# Substitutions in a minibinder against a Halorussus DUF7344 protein

The target was a DUF7344 domain-containing protein from Halorussus, possibly a single domain of it.

Target sequence: MADHSTEPPTDDSARVDAVFGAVSNPRRRYALYYLSDRGATDVETLSTVVAGWARTRADPSAVVTPEDREDVRVSLHHTHLPRLEREGFVRYDRETGEVELAEMPDLLETVLTRSLDQRRRETGPGSRRSSDWHDSKTDDAP

Starting binder sequence: SSEERRERLIEGIKKLKEKFEEEAEENAGNPDFDYFEKLDQIFLLKALYEIAEETDDEEIEEKIEKFIKKLAQ

Every structure and outcome here is a computed prediction, not a laboratory measurement.

Round 1. Binder glutamate 50 to asparagine and glutamate 54 to aspartate, both in helix 2, gave a variant predicted to fall far short of the running best, the starting design. Glu50 had formed salt bridges with target Arg114 and Arg121 and a hydrogen bond to target Gln118, whereas the neutral Asn50 only grazed Arg114. Glu54 had also paired with that arginine, but Asp54 kept no stable contact. The shorter side chains probably could not reach this basic patch, though their separate effects are unknown.

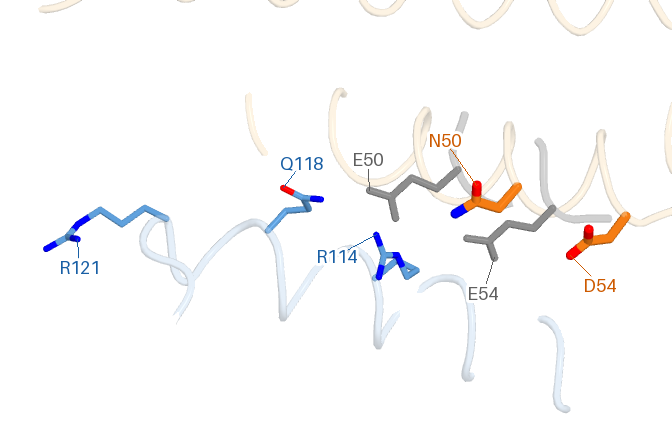
Glutamate 50 to asparagine and glutamate 54 to aspartate, with old side chains in gray, new ones in orange, and target Arg114, Gln118 and Arg121 in blue. Here and below, any dashes link polar atoms that lie close in one sampled model; the text follows the consensus of the predictions, so the two can differ.

Round 2. Applied to the running best, phenylalanine 36 to tyrosine and glutamate 50 to tyrosine were predicted to disfavor binding strongly. Binder position 36, in helix 2, moved from target Ala54 to Arg57 and Pro60. Tyr50 lay against target Thr110 and Arg114 and hydrogen-bonded to the latter, but could not reproduce the glutamate's salt bridges. Binder Glu54 lost its salt bridge too. Lost charge pairing may again have mattered, although neither substitution was tested alone.

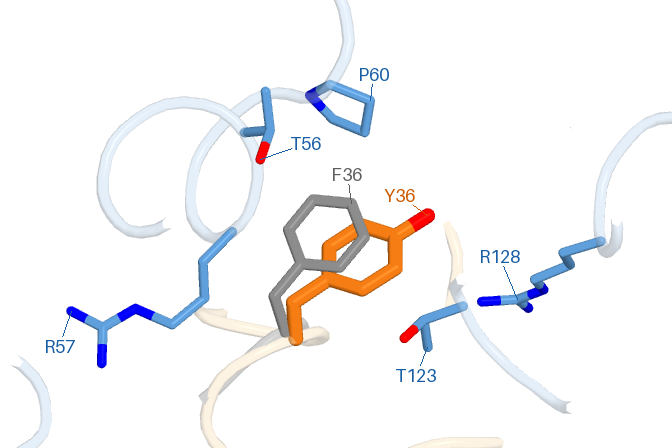
Phenylalanine 36 to tyrosine near target Arg57 and Pro60, with the old binder laid onto the new pose.

Round 3. Lysine 46 to arginine with glutamate 54 to arginine weakened predicted binding greatly. In helix 2, binder Lys46 had rested against target Gln118 and paired with target Glu122. The variant could not be placed reliably, so its contacts are unknown. One plausible cause is that Arg54 put a positive charge where an acid had faced target Arg114.

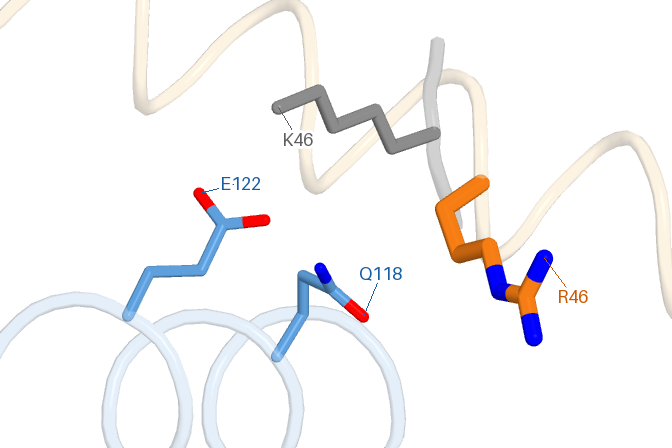
Lysine 46 to arginine, with target Gln118 and Glu122.

Round 4. The glutamate 59 to arginine variant was predicted to leave the binder better able to bind the target. In helix 3, Glu59 had touched and hydrogen-bonded to target Ser13. Arg59 lay against both Ser13 and the neighboring Asp12, an acid that should suit a positive partner better than a negative one. Elsewhere, binder Ile10 and Ile13 in helix 1 gained contact with target Trp133, and Ile10 with His134, while binder Asp40 and Glu50 lost salt bridges to target Arg29 and Arg114. The benefit may therefore have been partly indirect. Arg59 was carried forward in the new running best.

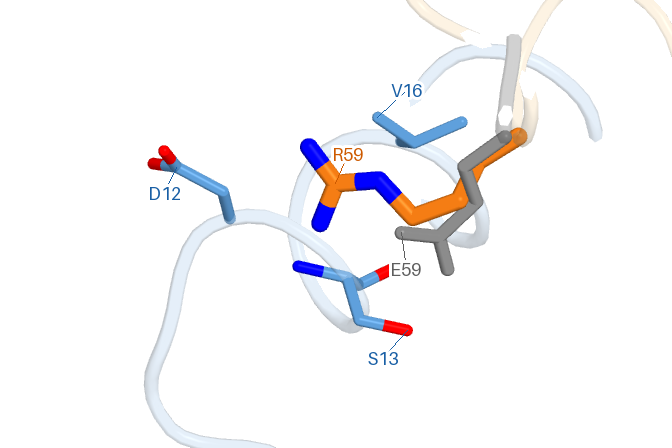
Glutamate 59 to arginine beside target Asp12, Ser13 and Val16, with the old binder laid onto the new pose.

Round 5. For glutamine 41 to asparagine, the prediction in short was worse binding. Binder Gln41, in helix 2, had hydrogen-bonded to target Arg29 and the backbone of target Ser24 while touching Pro26. Asn41 kept only the bond to Arg29, suggesting that an amide one carbon shorter could not span the site. Binder Ile10 and Ile13 also lost their contacts at target Trp133 and His134.

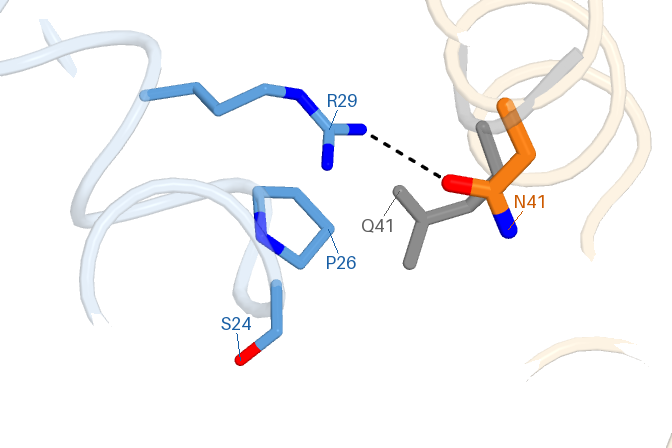
Glutamine 41 to asparagine, with target Ser24, Pro26 and Arg29.

Round 6. For modelled binding to the target, glutamine 41 to methionine was detrimental. Met41 touched target Ser24 but made neither of the glutamine's hydrogen bonds. Since asparagine had offered the amide without the length, and methionine the length without the amide, this site seemed to prefer both together.

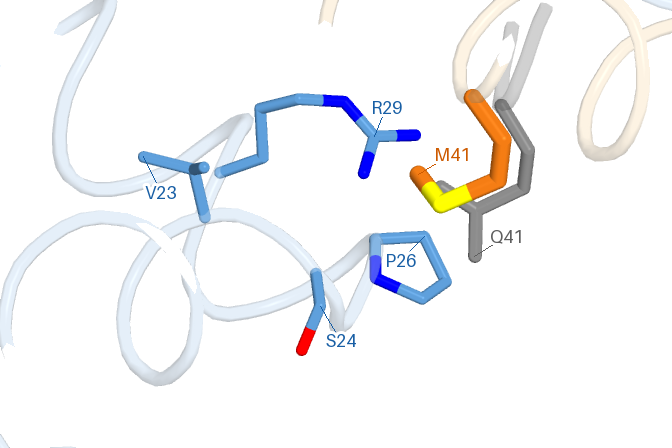
Glutamine 41 to methionine, with target Val23, Ser24, Pro26 and Arg29.

Round 7. The glutamate 37 to tyrosine variant was predicted to underperform the running best by a wide margin. Binder Glu37, in helix 2, had only brushed target Tyr30, Ala54 and Arg57, while Tyr37 settled against Pro26 and Arg57. However, binder Ile10 and Ile13 again lost touch with the target's Trp133 region. The ring may have shifted the binder or removed a useful charge from an arginine-rich area; more local contact did not mean a better design.

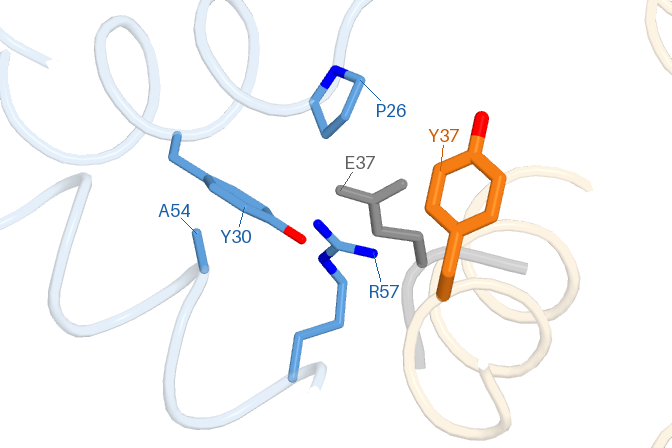
Glutamate 37 to tyrosine, with target Pro26, Tyr30, Ala54 and Arg57.

Round 8. Made in the running best, leucine 44 to alanine and isoleucine 60 to leucine disfavored binding in the prediction. Leu44, in helix 2, had rested on target Val23 and Arg29, whereas Ala44 touched Phe20. Position 60, in helix 3, met target Val16 either way. Binder Asp40 lost its hold on target Tyr30, and binder Gln41 its backbone hydrogen bond. Removing the leucine's bulk may have let helix 2 resettle, but the substitutions were not separated.

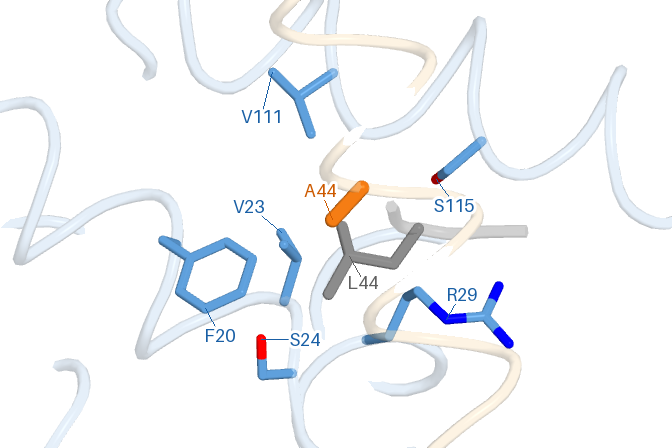
Leucine 44 to alanine among target Phe20, Val23, Ser24 and Arg29.

Round 9. Lysine 46 to glutamate sharply weakened predicted binding to the target. In the running best, Lys46 lay against target Gln118 and Trp133, and Glu46 kept only the tryptophan contact. Binder Lys14 and Gln41 also lost hydrogen bonds to the target backbone. The reversed charge was probably unwelcome near target Glu122, the lysine's partner in the starting design.

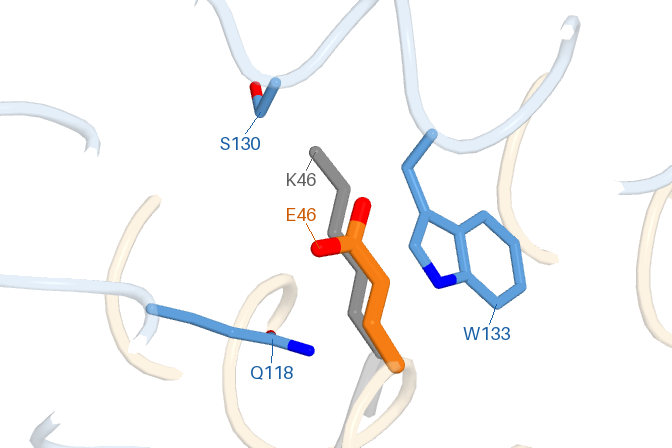
Lysine 46 to glutamate, with target Gln118, Ser130 and Trp133.

Round 10. Lysine 46 to isoleucine with leucine 48 to threonine was expected to leave the binder much less able to bind. No dependable arrangement of the complex emerged. Binder Leu48, in helix 2, had covered target Phe20 and Val111, a nonpolar surface that a small polar threonine would likely fit poorly. Ile46 also lacked the lysine's reach and charge, so either substitution could have been responsible.

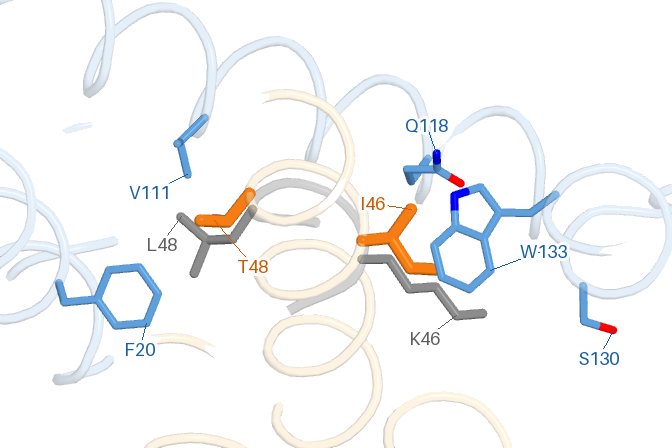
Lysine 46 to isoleucine and leucine 48 to threonine, with target Phe20, Val111, Gln118 and Trp133.

Round 11. For lysine 46 to proline and isoleucine 51 to threonine, the forecast was much worse binding. Pro46 still touched target Gln118 and Trp133, but proline lacks a backbone amide hydrogen and tends to distort helices. Further along helix 2, Ile51 had contacted target Thr110, Val111 and Arg114, and Thr51 no longer reached the arginine. Helix strain and reduced nonpolar bulk were both plausible costs.

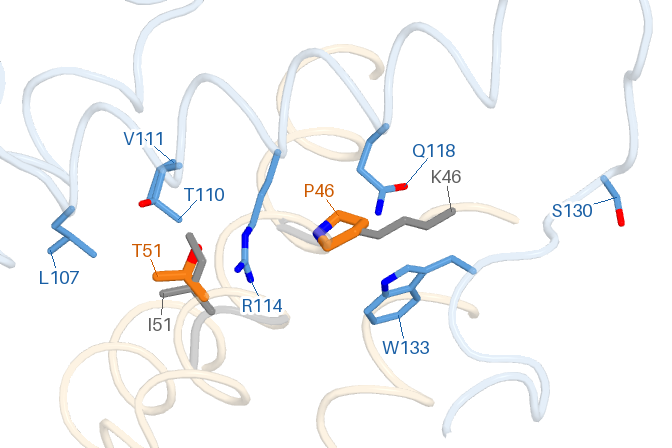
Isoleucine 51 to threonine and lysine 46 to proline, with target Thr110, Val111, Arg114, Gln118 and Trp133.

Round 12. For predicted binding, aspartate 34 to methionine was about neutral. Asp34, in a binder loop, had only skimmed target Ala54, and Met34 found no lasting partner. With apparently little lost or gained, the running best kept its aspartate.

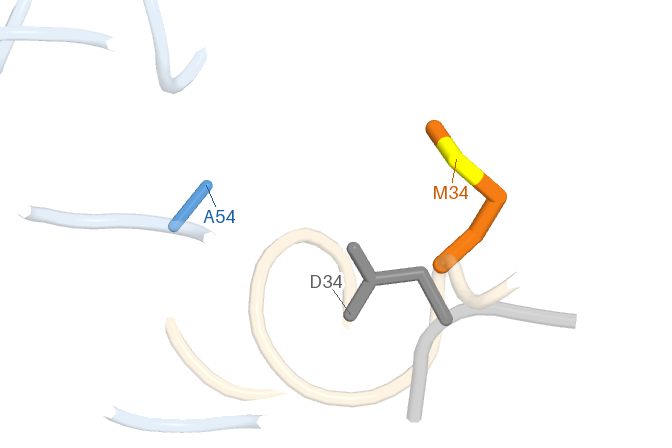
Aspartate 34 to methionine, with target Ala54.

Round 13. The variant with isoleucine 51 to leucine and isoleucine 64 to valine underperformed the running best in modelled binding. Leu51 kept target Thr110 but traded Val111 and Arg114 for Leu107. Position 64, in helix 3, made only glancing contact with target Phe20 before and after. The visible change at position 51 hinted that shape mattered as well as hydrophobicity, though Val64 may have contributed.

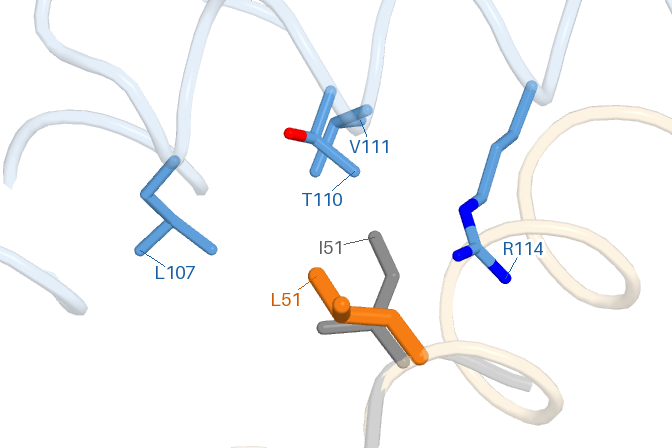
Isoleucine 51 to leucine, with target Leu107, Thr110, Val111 and Arg114.

Round 14. Applied to the running best, aspartate 34 to tryptophan was computed to disfavor binding heavily. Like methionine, Trp34 made no persistent target contact, so local contacts did not explain the difference. Binder Ile10 and Ile13 lost their contacts around target Trp133. Since methionine had been tolerated, the bulky ring was a likelier cause than the missing charge.

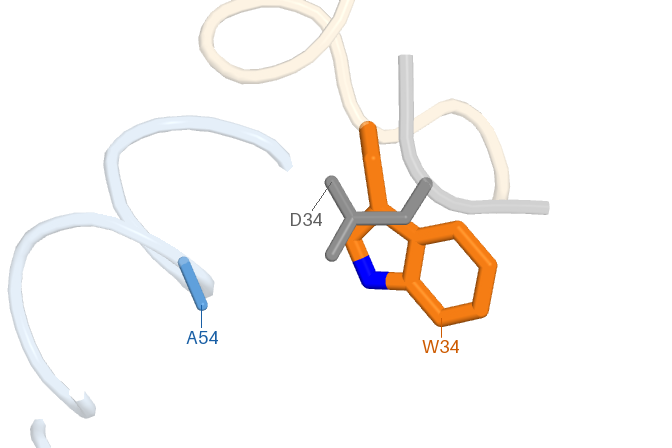
Aspartate 34 to tryptophan, with target Ala54.

Round 15. Phenylalanine 36 to isoleucine with tyrosine 49 to leucine weakened predicted binding. Phe36 had lain against target Arg57 and Ala58, with a backbone hydrogen bond to Arg57, while Ile36 only brushed target Trp53 and Arg55. Tyr49, also in helix 2, had met target Trp133 and His134, but Leu49 held no contact, and binder Ile10 and Ile13 lost that region too. Broad rings may have suited these sites better, although their shares of the loss are unknown.

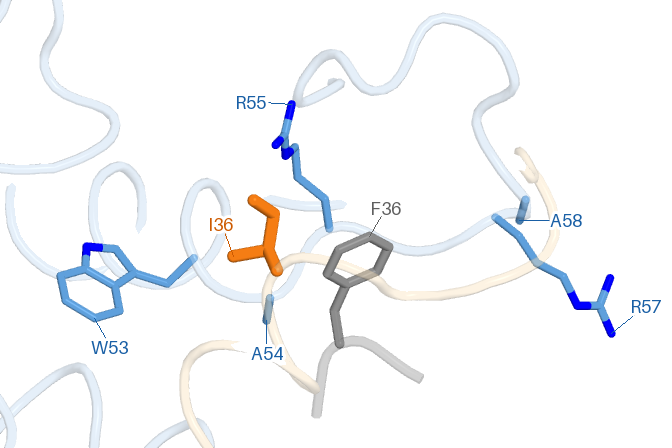
Phenylalanine 36 to isoleucine, with target Trp53, Arg55, Arg57 and Ala58.

Round 16. Phenylalanine 43 to alanine with lysine 63 to arginine was predicted to leave the binder better able to bind. In helix 2, Ala43 kept the phenylalanine's contacts with target Gln118 and Arg119 but not Glu122. In helix 3, Arg63 preserved the salt bridge to target Asp17 and the contact with Phe20, and added Val16. Binder Glu37 gained a salt bridge to target Arg29 and a hydrogen bond to Tyr30, and binder Leu39 reached target Thr123. Binder Gln41 lost its hydrogen bonds, so these were evidently dispensable in this setting. Removing a ring from a polar surface may have eased the fit, but neither substitution can be credited alone. Both were carried forward.

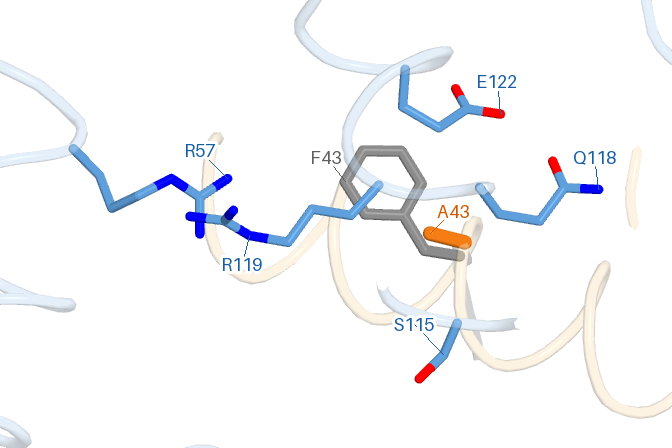
Phenylalanine 43 to alanine, with target Gln118, Arg119 and Glu122.

Round 17. For isoleucine 10 to phenylalanine and isoleucine 51 to valine, the short version was likely worse binding, as modelled. Phe10 retained the isoleucine's contacts with target Trp133 and His134, but the smaller Val51 only grazed target Leu107, Thr110 and Arg114. Binder Lys14, Phe36 and Glu37 lost hydrogen bonds to the target. An underfilled site at position 51 was a reasonable explanation, though the ring at position 10 might also have disturbed the fit.

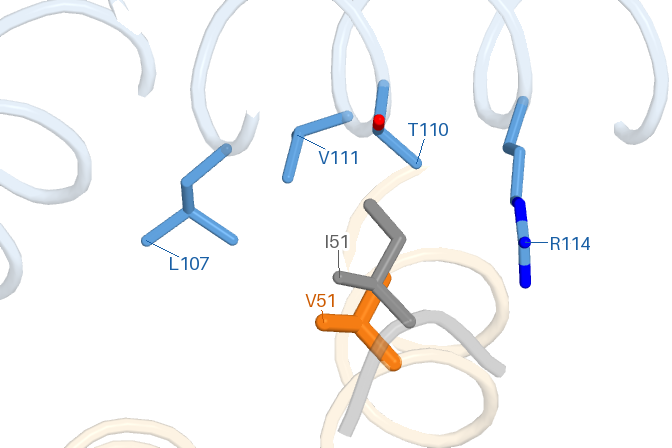
Isoleucine 51 to valine, with target Leu107, Thr110, Val111 and Arg114.

The best design overall came from round 16, combining glutamate 59 to arginine, phenylalanine 43 to alanine and lysine 63 to arginine. It was predicted to bind far better than the starting design, with a confidently modelled interface.

Final binder sequence: SSEERRERLIEGIKKLKEKFEEEAEENAGNPDFDYFEKLDQIALLKALYEIAEETDDERIEERIEKFIKKLAQ

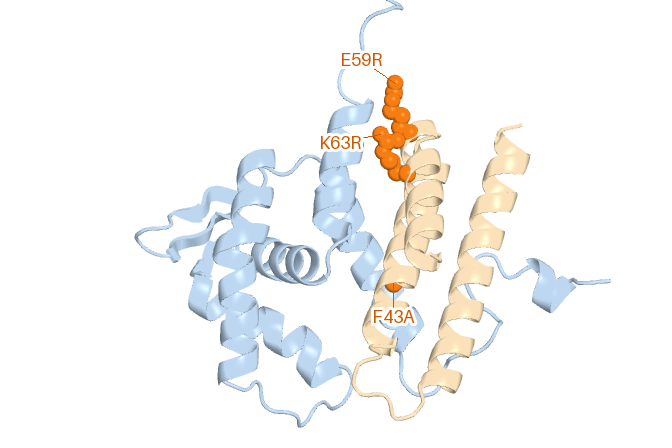
The final complex, with the target in pale blue, the binder in pale orange and side chains that differ from the start as orange spheres.

The predictions favored a nonpolar center: binder Leu44, Leu48, Ile51, Ile60, Ile64 and Phe67 over target Val16, Phe20, Val23, Leu107 and Val111. They also favored binder Ile10, Ile13 and Tyr49 against the target's Trp133 and His134 loop, and binder Phe36 against target Arg57 and Ala58.

Around that center, they favored complementary charges. Binder Arg59 and Arg63 paired with target Asp12 and Asp17, and binder Lys46 with target Glu122. Binder Glu37, Asp40 and Glu54 met target Arg29, Arg57, Arg119 and Arg114, while binder Glu50 hydrogen-bonded to target Gln118 and Trp133. Alanine sufficed at binder position 43, at least alongside Arg63.

On the binder, the predictions argued against an acid at 46, tyrosine at 37, tryptophan at 34, and asparagine or methionine at 41. From paired substitutions only, they also discouraged replacing Glu50, Glu54 or Ile51, shrinking Leu44 or Leu48, removing the rings at 36 and 49, and putting proline in helix 2.